# Fitting a minibinder to an Amphi-Trp domain-containing protein

This site on an Amphi-Trp domain-containing protein poses a mixed chemical problem. Leucine and tyrosine side chains favor an oily partner, yet nearby histidines, acids and backbone groups need hydrogen bonds to replace any water a binder displaces.

The target's sequence: MNADTLQTELEDAGELMVTVEGIDKPLELHIHDTEIGSEKITLELVDGELVFDLDSVAAYWKHQHSLDDYGL

The starting design, a 92-residue minibinder: QPPSSHFGAVSEIVKLLKKLGIPEELIREAARHLEIIKDYFIAAQLLEVLRSGSEELLEELRRMYEAKGSEAYREAWEVHRRVFEAVKRARQ

Predicted structure:
């Protein structure tokens, strides 16, 4: 996956959904909790850091929320 | 502290508007337009403008919408300016 592309998409929305090979559930990246390096992505979690290869990112999308998600 | 995400920013805006008694129809319209443009920096700045009531920060925010130039941003600005005015009245 291209690091500049992911960085741009993450900066645009402040959040980005990704799928990572070897991780069953999609991950939600947040702009203040994510570092996108040239080879690795570091995601800060409540209980530690998750580091995975940029090349293991298989897909990304911007998560659209409904008004119900905001309690409306 | 700035919100960690677009979802966080919009969530805080909705919470603030409900607390101030802003009509739910206007809250829904504001949130819909935030989701359409999906712009973290605008959502975060809007939250700060609404929290502060600052006319100076509101003008900076207007320029952010204008700089994007699309119809979606212009429509969002029209709604969010109305939200600011409603918040200002609610605090008087």
């Amino acid at each position: 996956m291209n690091a500049d592309t992911l960085q741009t998409e993450l900066e645009d929305a402040g959040e980005l959904m990704v799928t990572v090979e070897g991780i069953d559930k999609p991950l939600e990246l947040h702009i203040h909790d994510t570092e996108i390096g040239s080879e690795k992505i570091t995601l800060e979690l409540v209980d530690g850091e998750l580091v995975f290869d940029l090349d293991s990112v298989a897909a990304y999308w911007k998560h659209q929320h409904s008004l119900d998600d905001y309690g409306l | 502290q700035p919100p960690s995400s677009h979802f966080g920013a919009v969530s805080e805006i909705v919470k603030l508007l409900k607390k101030l008694g802003i009509p739910e129809e206007l809250i829904r319209e504001a949130a819909r337009h935030l989701e359409i443009i999906k712009d973290y920096f605008i959502a975060a700045q809007l939250l700060e403008v609404l929290r502060s009531g600052s006319e100076e920060l509101l003008e900076e925010l207007r320029r952010m919408y204008e700089a994007k130039g699309s119809e979606a941003y212009r429509e969002a600005w029209e709604v969010h300016r109305r939200v600011f005015e409603a918040v200002k009245r609610a605090r008087q």

None of these binders has been made or assayed, so every structure and outcome is a prediction. At each step a script makes substitutions in the binder, and the result is compared with the running best.

## Helices 1 and 2

Problem: Binder Lys19 has no steady target contact. What does serine in its place do?

Solution: Predicted binding hardly moves. Serine makes no steady contact either, and the starting design remains the running best.

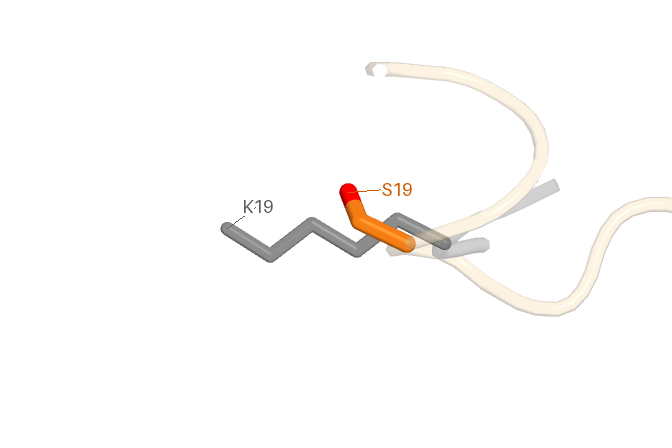
Serine in place of Lys19, with old side chains gray, new ones orange and target residues blue, though none is near enough to draw here. Only one of the repeated predictions is pictured each time, with dashes for its possible hydrogen bonds; the discussion ignores those that don't recur across predictions.

Problem: What about glycine in place of Arg32, which grazes the target's Leu67?

Solution: The prediction is essentially level, so arginine stays. Glycine also skims Leu67, suggesting that the long side chain adds little.

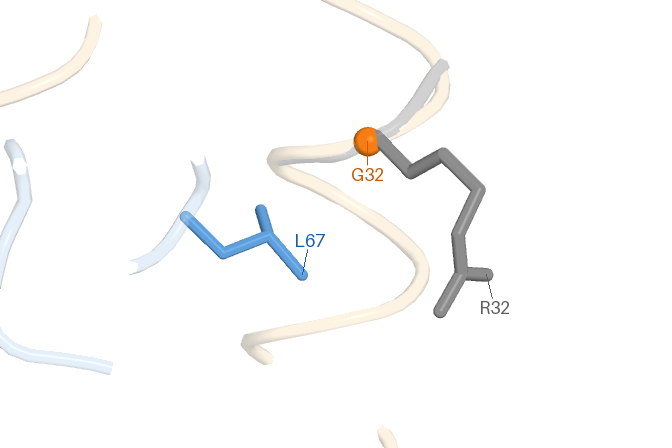
Glycine in place of Arg32, near target Leu67.

Problem: Ala31 just reaches the target's Leu67 and Leu72. How does valine in its place fare?

Solution: No clear change is predicted, and alanine stays. Valine nestles against Leu67, Tyr70 and Leu72, a sensible hydrophobic match that brings no evident advantage here.

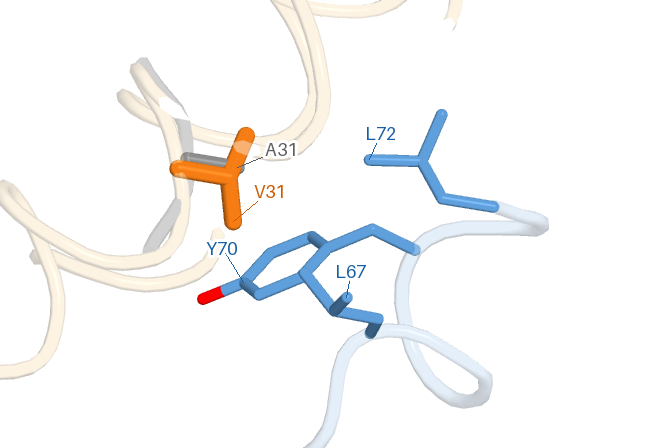
Valine in place of Ala31, with target Leu67, Tyr70 and Leu72.

Problem: Lys18 hydrogen-bonds to the backbone of target Gly71, while Arg32 and Asp39 brush target Leu67 and Asp12. What follows from arginine in place of Lys18, glutamate in place of Arg32 and serine in place of Asp39?

Solution: The trio is predicted to improve binding and becomes the running best. Those contacts persist, and binder Ser4 gains a backbone bond with target His32. Removing an acid near Asp12 may ease repulsion, but no substitution can be credited alone.

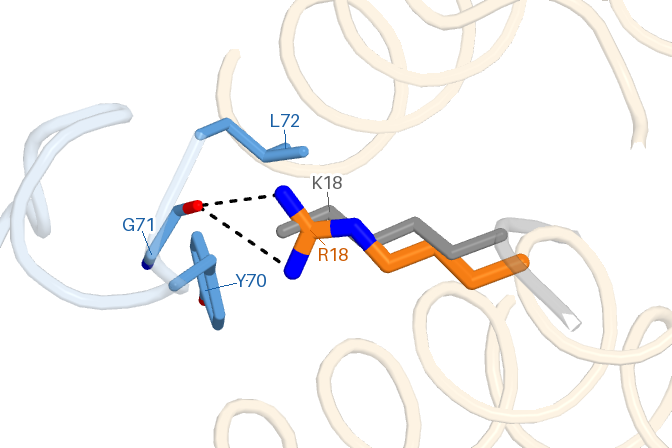
Arginine in place of Lys18, with target Tyr70, Gly71 and Leu72.

Problem: What happens with aspartate in place of Ser11, which lightly touches the target's Tyr70?

Solution: A large loss is predicted, with no reliable bound arrangement, so serine stays. The cause is unclear.

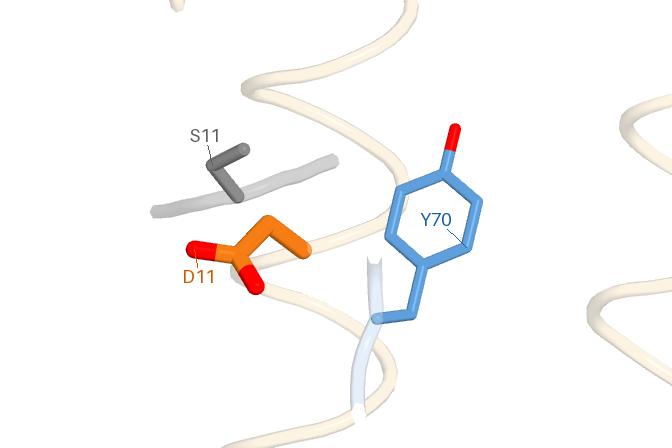
Aspartate in place of Ser11, beside target Tyr70.

## Around the target's His65 and Tyr70

Problem: Pro3 grazes target His32, and Ser4 pairs with the target backbone at Ile31 and His32. Arg18 bonds to target Gly71, and Glu35 to target Tyr70 and the His65 backbone. What of lysine in place of Pro3, proline in place of Ser4, leucine in place of Arg18 and arginine in place of Glu35?

Solution: This set falls far behind in the prediction, cannot be placed confidently and is dropped. Proline lacks a backbone NH and leucine's side chain cannot hydrogen-bond, so several links may fail together.

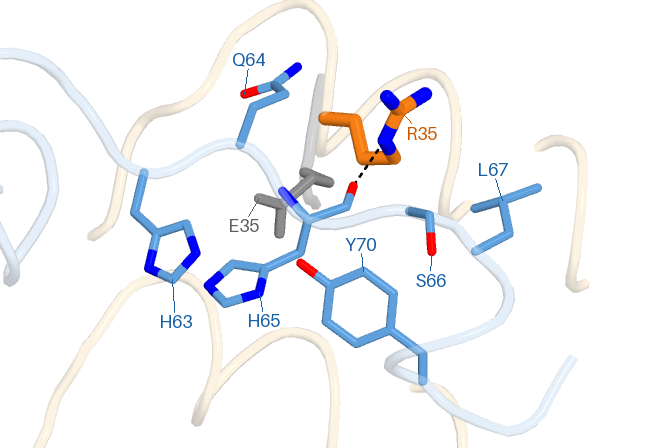
Arginine in place of Glu35, with target His63 through Leu67 and Tyr70.

Problem: His6 lies against target Glu15 and bonds to it through its backbone. Can asparagine in place of His6, lysine in place of Arg18 and asparagine in place of Glu35 cover the contacts with target Glu15, Gly71, His65 and Tyr70?

Solution: The variant is expected to be a much weaker binder, its placement uncertain, and is discarded. Lys18 served in the starting design, so suspicion falls on the asparagines; Asn35 may be too short.

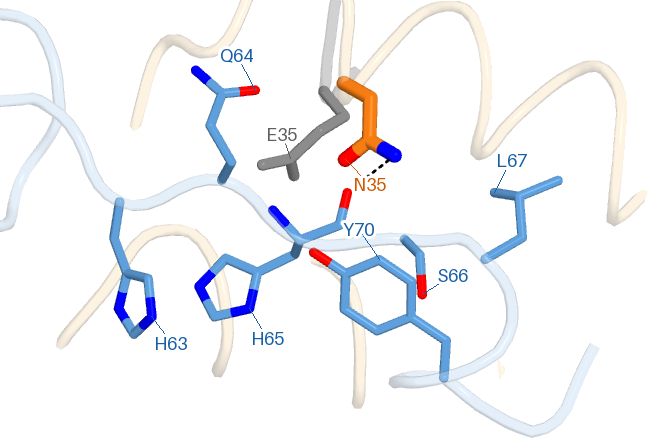
Asparagine in place of Glu35, with target His63 through Leu67 and Tyr70.

Problem: Ser11 and Ala31 skim the target's Tyr70 and leucines, respectively; Gln45 and Phe84 make no steady contact. What comes of aspartate in place of Ser11, valine in place of Ala31, tyrosine in place of Gln45 and tyrosine in place of Phe84?

Solution: A predicted gain makes this the running best. Asp11 rests on Tyr70, Val31 meets Leu67, Tyr70 and Leu72, and binder Glu35 adds packing on Tyr70. The tyrosines stay off the interface. Neither Asp11 nor Val31 helped alone, so context appears to matter.

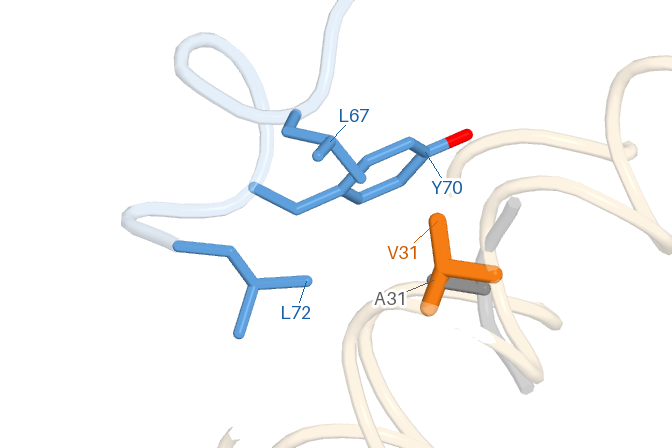
Valine in place of Ala31, with target Leu67, Tyr70 and Leu72.

## The N-terminal loop and helix 3

Problem: Ser4 pairs with the target's backbone, Asp11 rests on target Tyr70, and Glu32 on target Leu67. How do glutamine in place of Ser4, asparagine in place of Asp11 and arginine in place of Glu32 compare?

Solution: They are predicted to impair binding severely and are dropped. Asn11 and Arg32 keep their partners, but Gln4 merely leans on target His32, and binder His6 loses target Glu15. A shifted loop is a plausible cause.

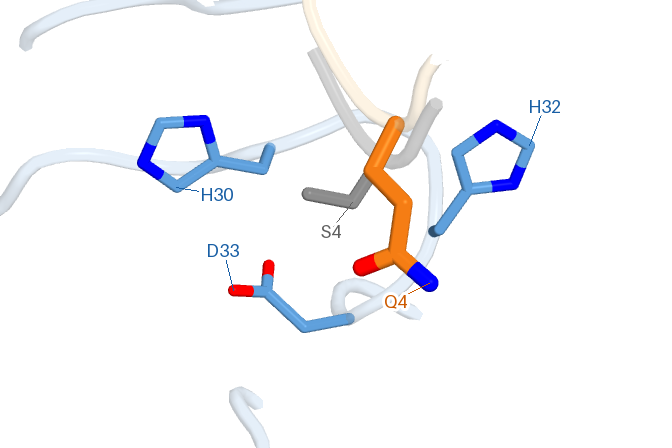
Glutamine in place of Ser4, with target His30, His32 and Asp33.

Problem: Does valine in place of Ala44, which has no steady target contact, matter?

Solution: It comes out ahead in the prediction and joins the running best. Valine makes no steady contact either, so the interface offers no explanation; packing within the binder might.

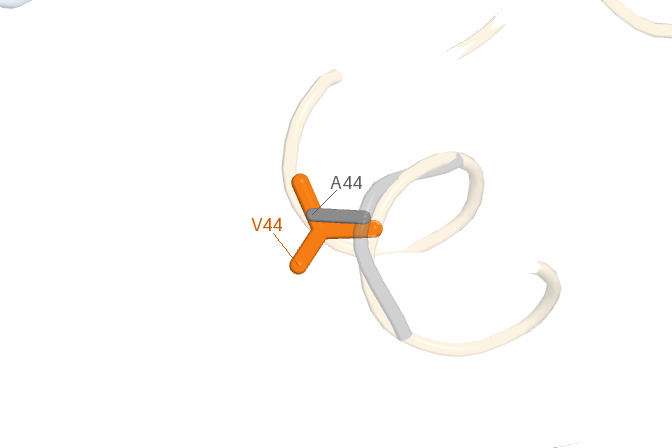
Valine in place of Ala44, with no target residue in drawing range.

Problem: Pro2 and Pro3 touch target His32, while Phe7 lies against target His65, Asp69 and Tyr70. What about glutamine in place of Pro2, alanine in place of Pro3 and serine in place of Phe7?

Solution: A weaker binder is expected, so the originals stay. Ser7 adds a hydrogen bond to target Glu15 but loses Asp69, and Gln2 only grazes His32. The new bond may not repay the lost packing.

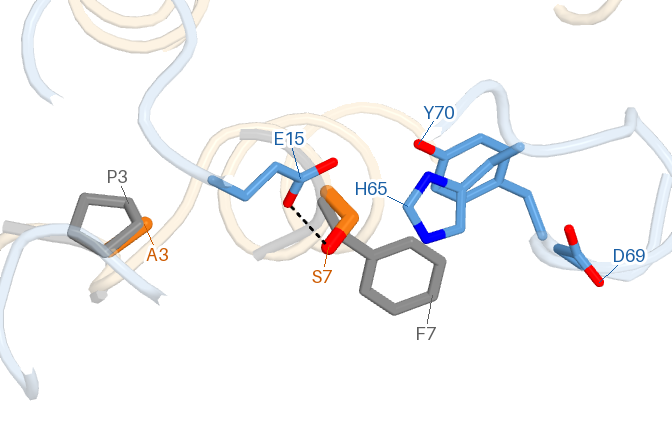
Serine in place of Phe7 and alanine in place of Pro3, with target Glu15, His65, Asp69 and Tyr70.

## The polar contacts and the target's His30

Problem: Glu24 and Ile36 brush target Leu72 and Gln64. Glu35 bonds to target Gln64, His65 and Tyr70, and Lys38 to target Glu15 and His63. What follows from arginine in place of Glu24, glutamine in place of Glu35, methionine in place of Ile36 and methionine in place of Lys38?

Solution: The predicted loss is large, and none is kept. Arg24 gains a bond to Leu72's backbone, but Gln35 retains only its His65 bond, and neutral Met38 cannot form lysine's salt bridge with Glu15. Ser4's backbone pairing also goes. These polar losses probably dominate.

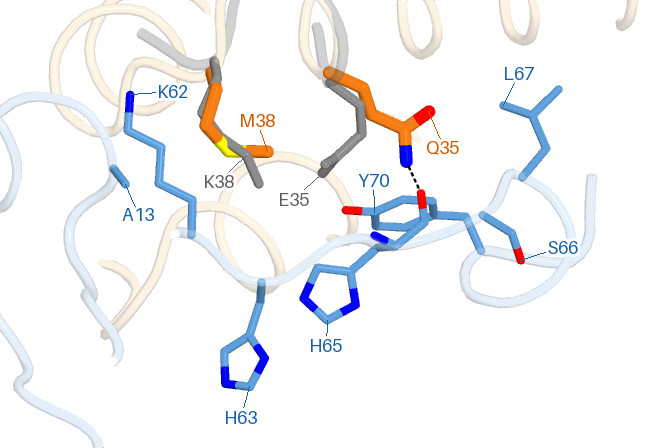
Glutamine in place of Glu35 and methionine in place of Lys38, with target residues including Ala13, His65 and Tyr70.

Problem: Ser5 sits against target His30, and Ile27 against target Leu72. What if asparagine in place of Ser5 and tryptophan in place of Ile27 accompany phenylalanine in place of Glu35 and asparagine in place of Lys38?

Solution: Predicted binding drops sharply, no dependable complex emerges, and the set is discarded. Phe35 and Asn38 cannot reproduce the charged residues' bonding, though crowding elsewhere could contribute.

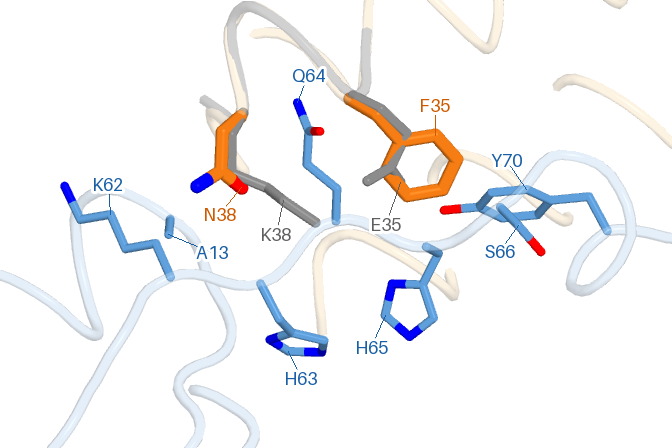
Asparagine in place of Lys38 and phenylalanine in place of Glu35, overlaid on the earlier pose, with target residues including His63, His65 and Tyr70.

Problem: What does tyrosine in place of Ser5 do by itself, against target His30?

Solution: It lands far behind in the prediction, and serine stays. The ring contacts target Gly14 and His30, but Ser4's backbone pairing and Pro2's contact with target His32 vanish. Its bulk probably displaces the loop.

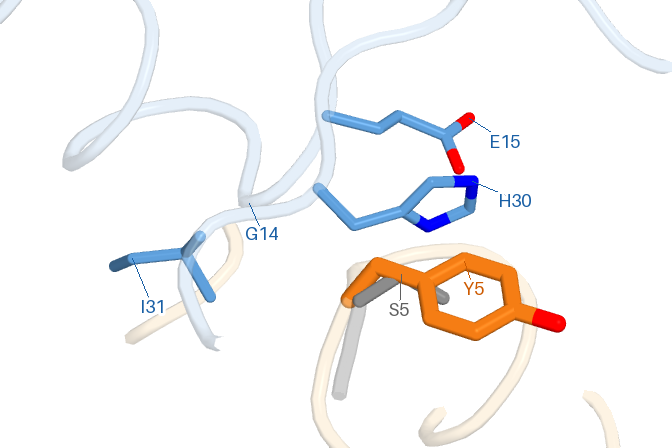
Tyrosine in place of Ser5, with target Gly14, Glu15, His30 and Ile31.

Problem: Ser4 pairs with the target's backbone, Asp11 and Glu35 contact target Tyr70, and Val14 meets target Leu72. What of glycine in place of Ser4, tyrosine in place of Asp11, methionine in place of Val14 and arginine in place of Glu35?

Solution: A much weaker binder is expected, and nothing carries forward. Tyr11 and Met14 keep their partners, but Gly4 loses the pairing and Arg35 the hydrogen bond to Tyr70. Either loss could matter.

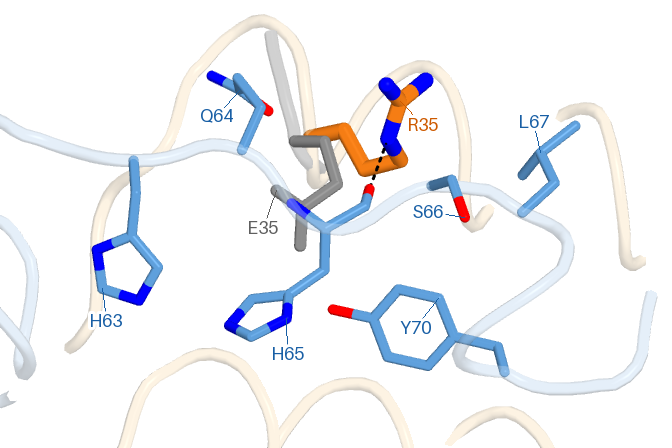
Arginine in place of Glu35, with target His63 through Leu67 and Tyr70.

## The interface margins and beyond

Problem: What comes of aspartate in place of Gly8, glutamine in place of His33, glycine in place of Phe41 and aspartate in place of Ala72, all without steady target contacts?

Solution: Together they give a predicted gain and become the running best. None acquires a steady contact, leaving the improvement unexplained.

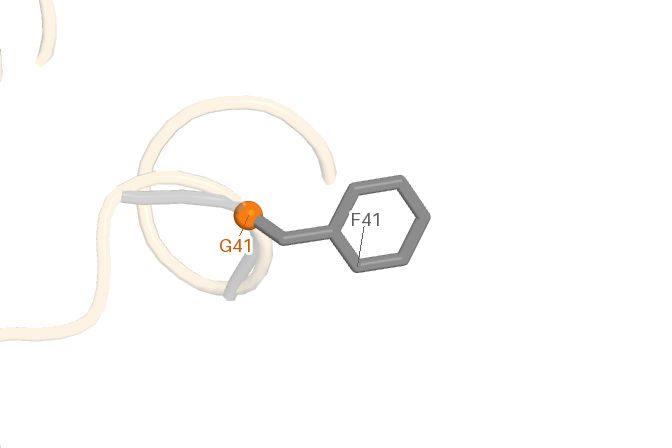
Glycine in place of Phe41, with no target residue in drawing range.

Problem: Ser5 meets target His30, while Glu24, Ile27 and Arg28 lie by target Leu72, Arg28 also reaching Leu67. How do aspartate in place of Ser5, leucine in place of Glu24, arginine in place of Ile27 and tyrosine in place of Arg28 fare?

Solution: They are predicted to impair binding greatly, yield no trustworthy pose and are dropped. Asp5 may repel target Glu15, and Arg27 puts charge against an oily leucine.

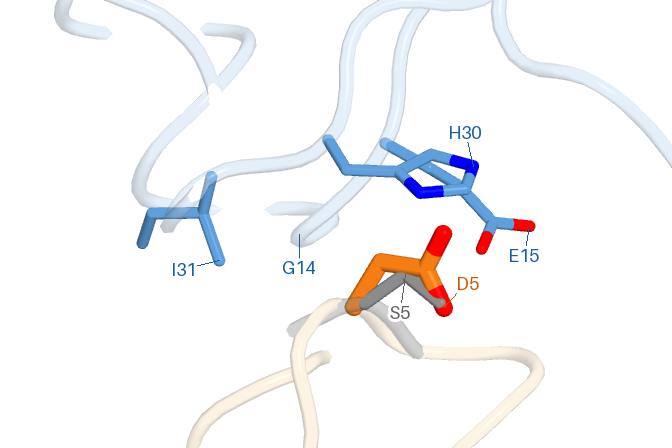
Aspartate in place of Ser5, overlaid on the earlier pose, with target Gly14, Glu15, His30 and Ile31.

Problem: And arginine in place of Ser5, beside target His30?

Solution: The prediction shows a steep loss, so serine stays. Arginine still meets His30, but Pro2 and Ser4 lose their hold, as with tyrosine. Size is the likely common factor.

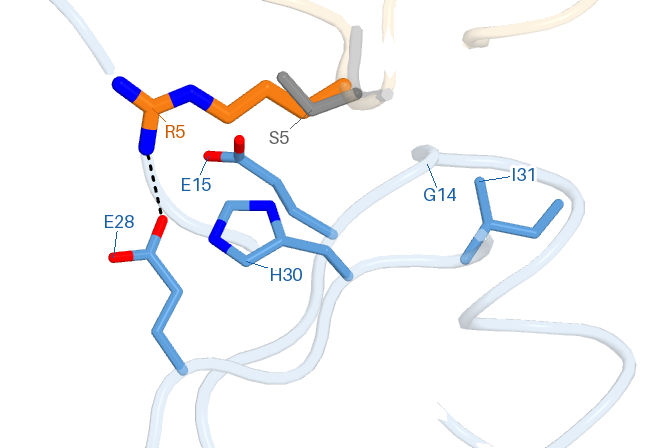
Arginine in place of Ser5, with target Gly14, Glu15, Glu28, His30 and Ile31.

Problem: Glu24 grazes target Leu72; Glu56 and Arg81 lack steady contacts. What about leucine in place of Glu24, lysine in place of Glu56 and lysine in place of Arg81?

Solution: Predicted binding is about unchanged, and the running best stands. Leu24 still only skims Leu72, and the lysines remain off the interface, suggesting tolerant positions.

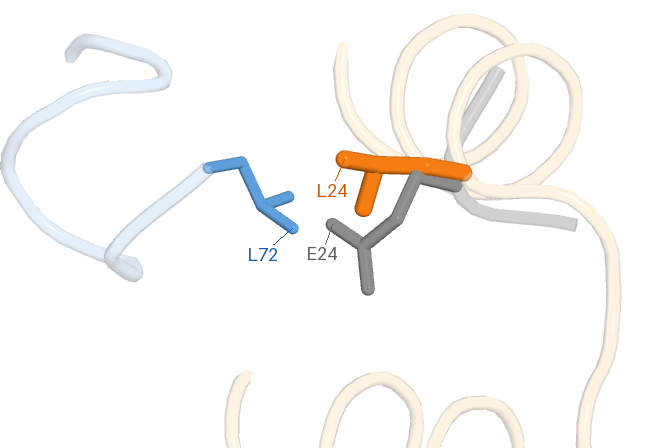
Leucine in place of Glu24, near target Leu72.

## What this target wants

The overall best is expected to be a much stronger binder than the start, and its interface is confidently modelled. It carries Asp8, Asp11, Arg18, Val31, Glu32, Gln33, Ser39, Gly41, Val44, Tyr45, Asp72 and Tyr84.

Its sequence: QPPSSHFDAVDEIVKLLRKLGIPEELIREAVEQLEIIKSYGIAVYLLEVLRSGSEELLEELRRMYEAKGSEDYREAWEVHRRVYEAVKRARQ

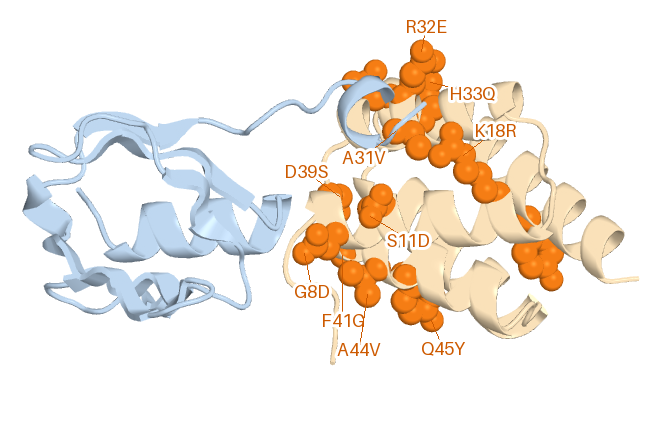
The final complex, with the target pale blue, the binder pale orange and side chains differing from the start as orange spheres.

The predictions favor serine at binder positions 4 and 5, letting the loop pair with the backbone of target Ile31 and His32. They favor Glu35 bonding to target His65 and Tyr70, and Lys38 opposite target Glu15, although these positions were changed only alongside others.

The binder's Phe7, Val10, Val14, Ile27 and Val31 supply hydrophobic cover for the target's Leu67, Tyr70 and Leu72. Its basic Arg18 reaches the backbone of target Gly71, and its Tyr40, never varied, bonds to target Asp12 and His32. Off the interface, Val44 is favored too.

Above all, the predictions argue against bulk at binder position 5, and against trading the loop's backbone pairing or the bonds of Glu35 and Lys38 for extra contact elsewhere.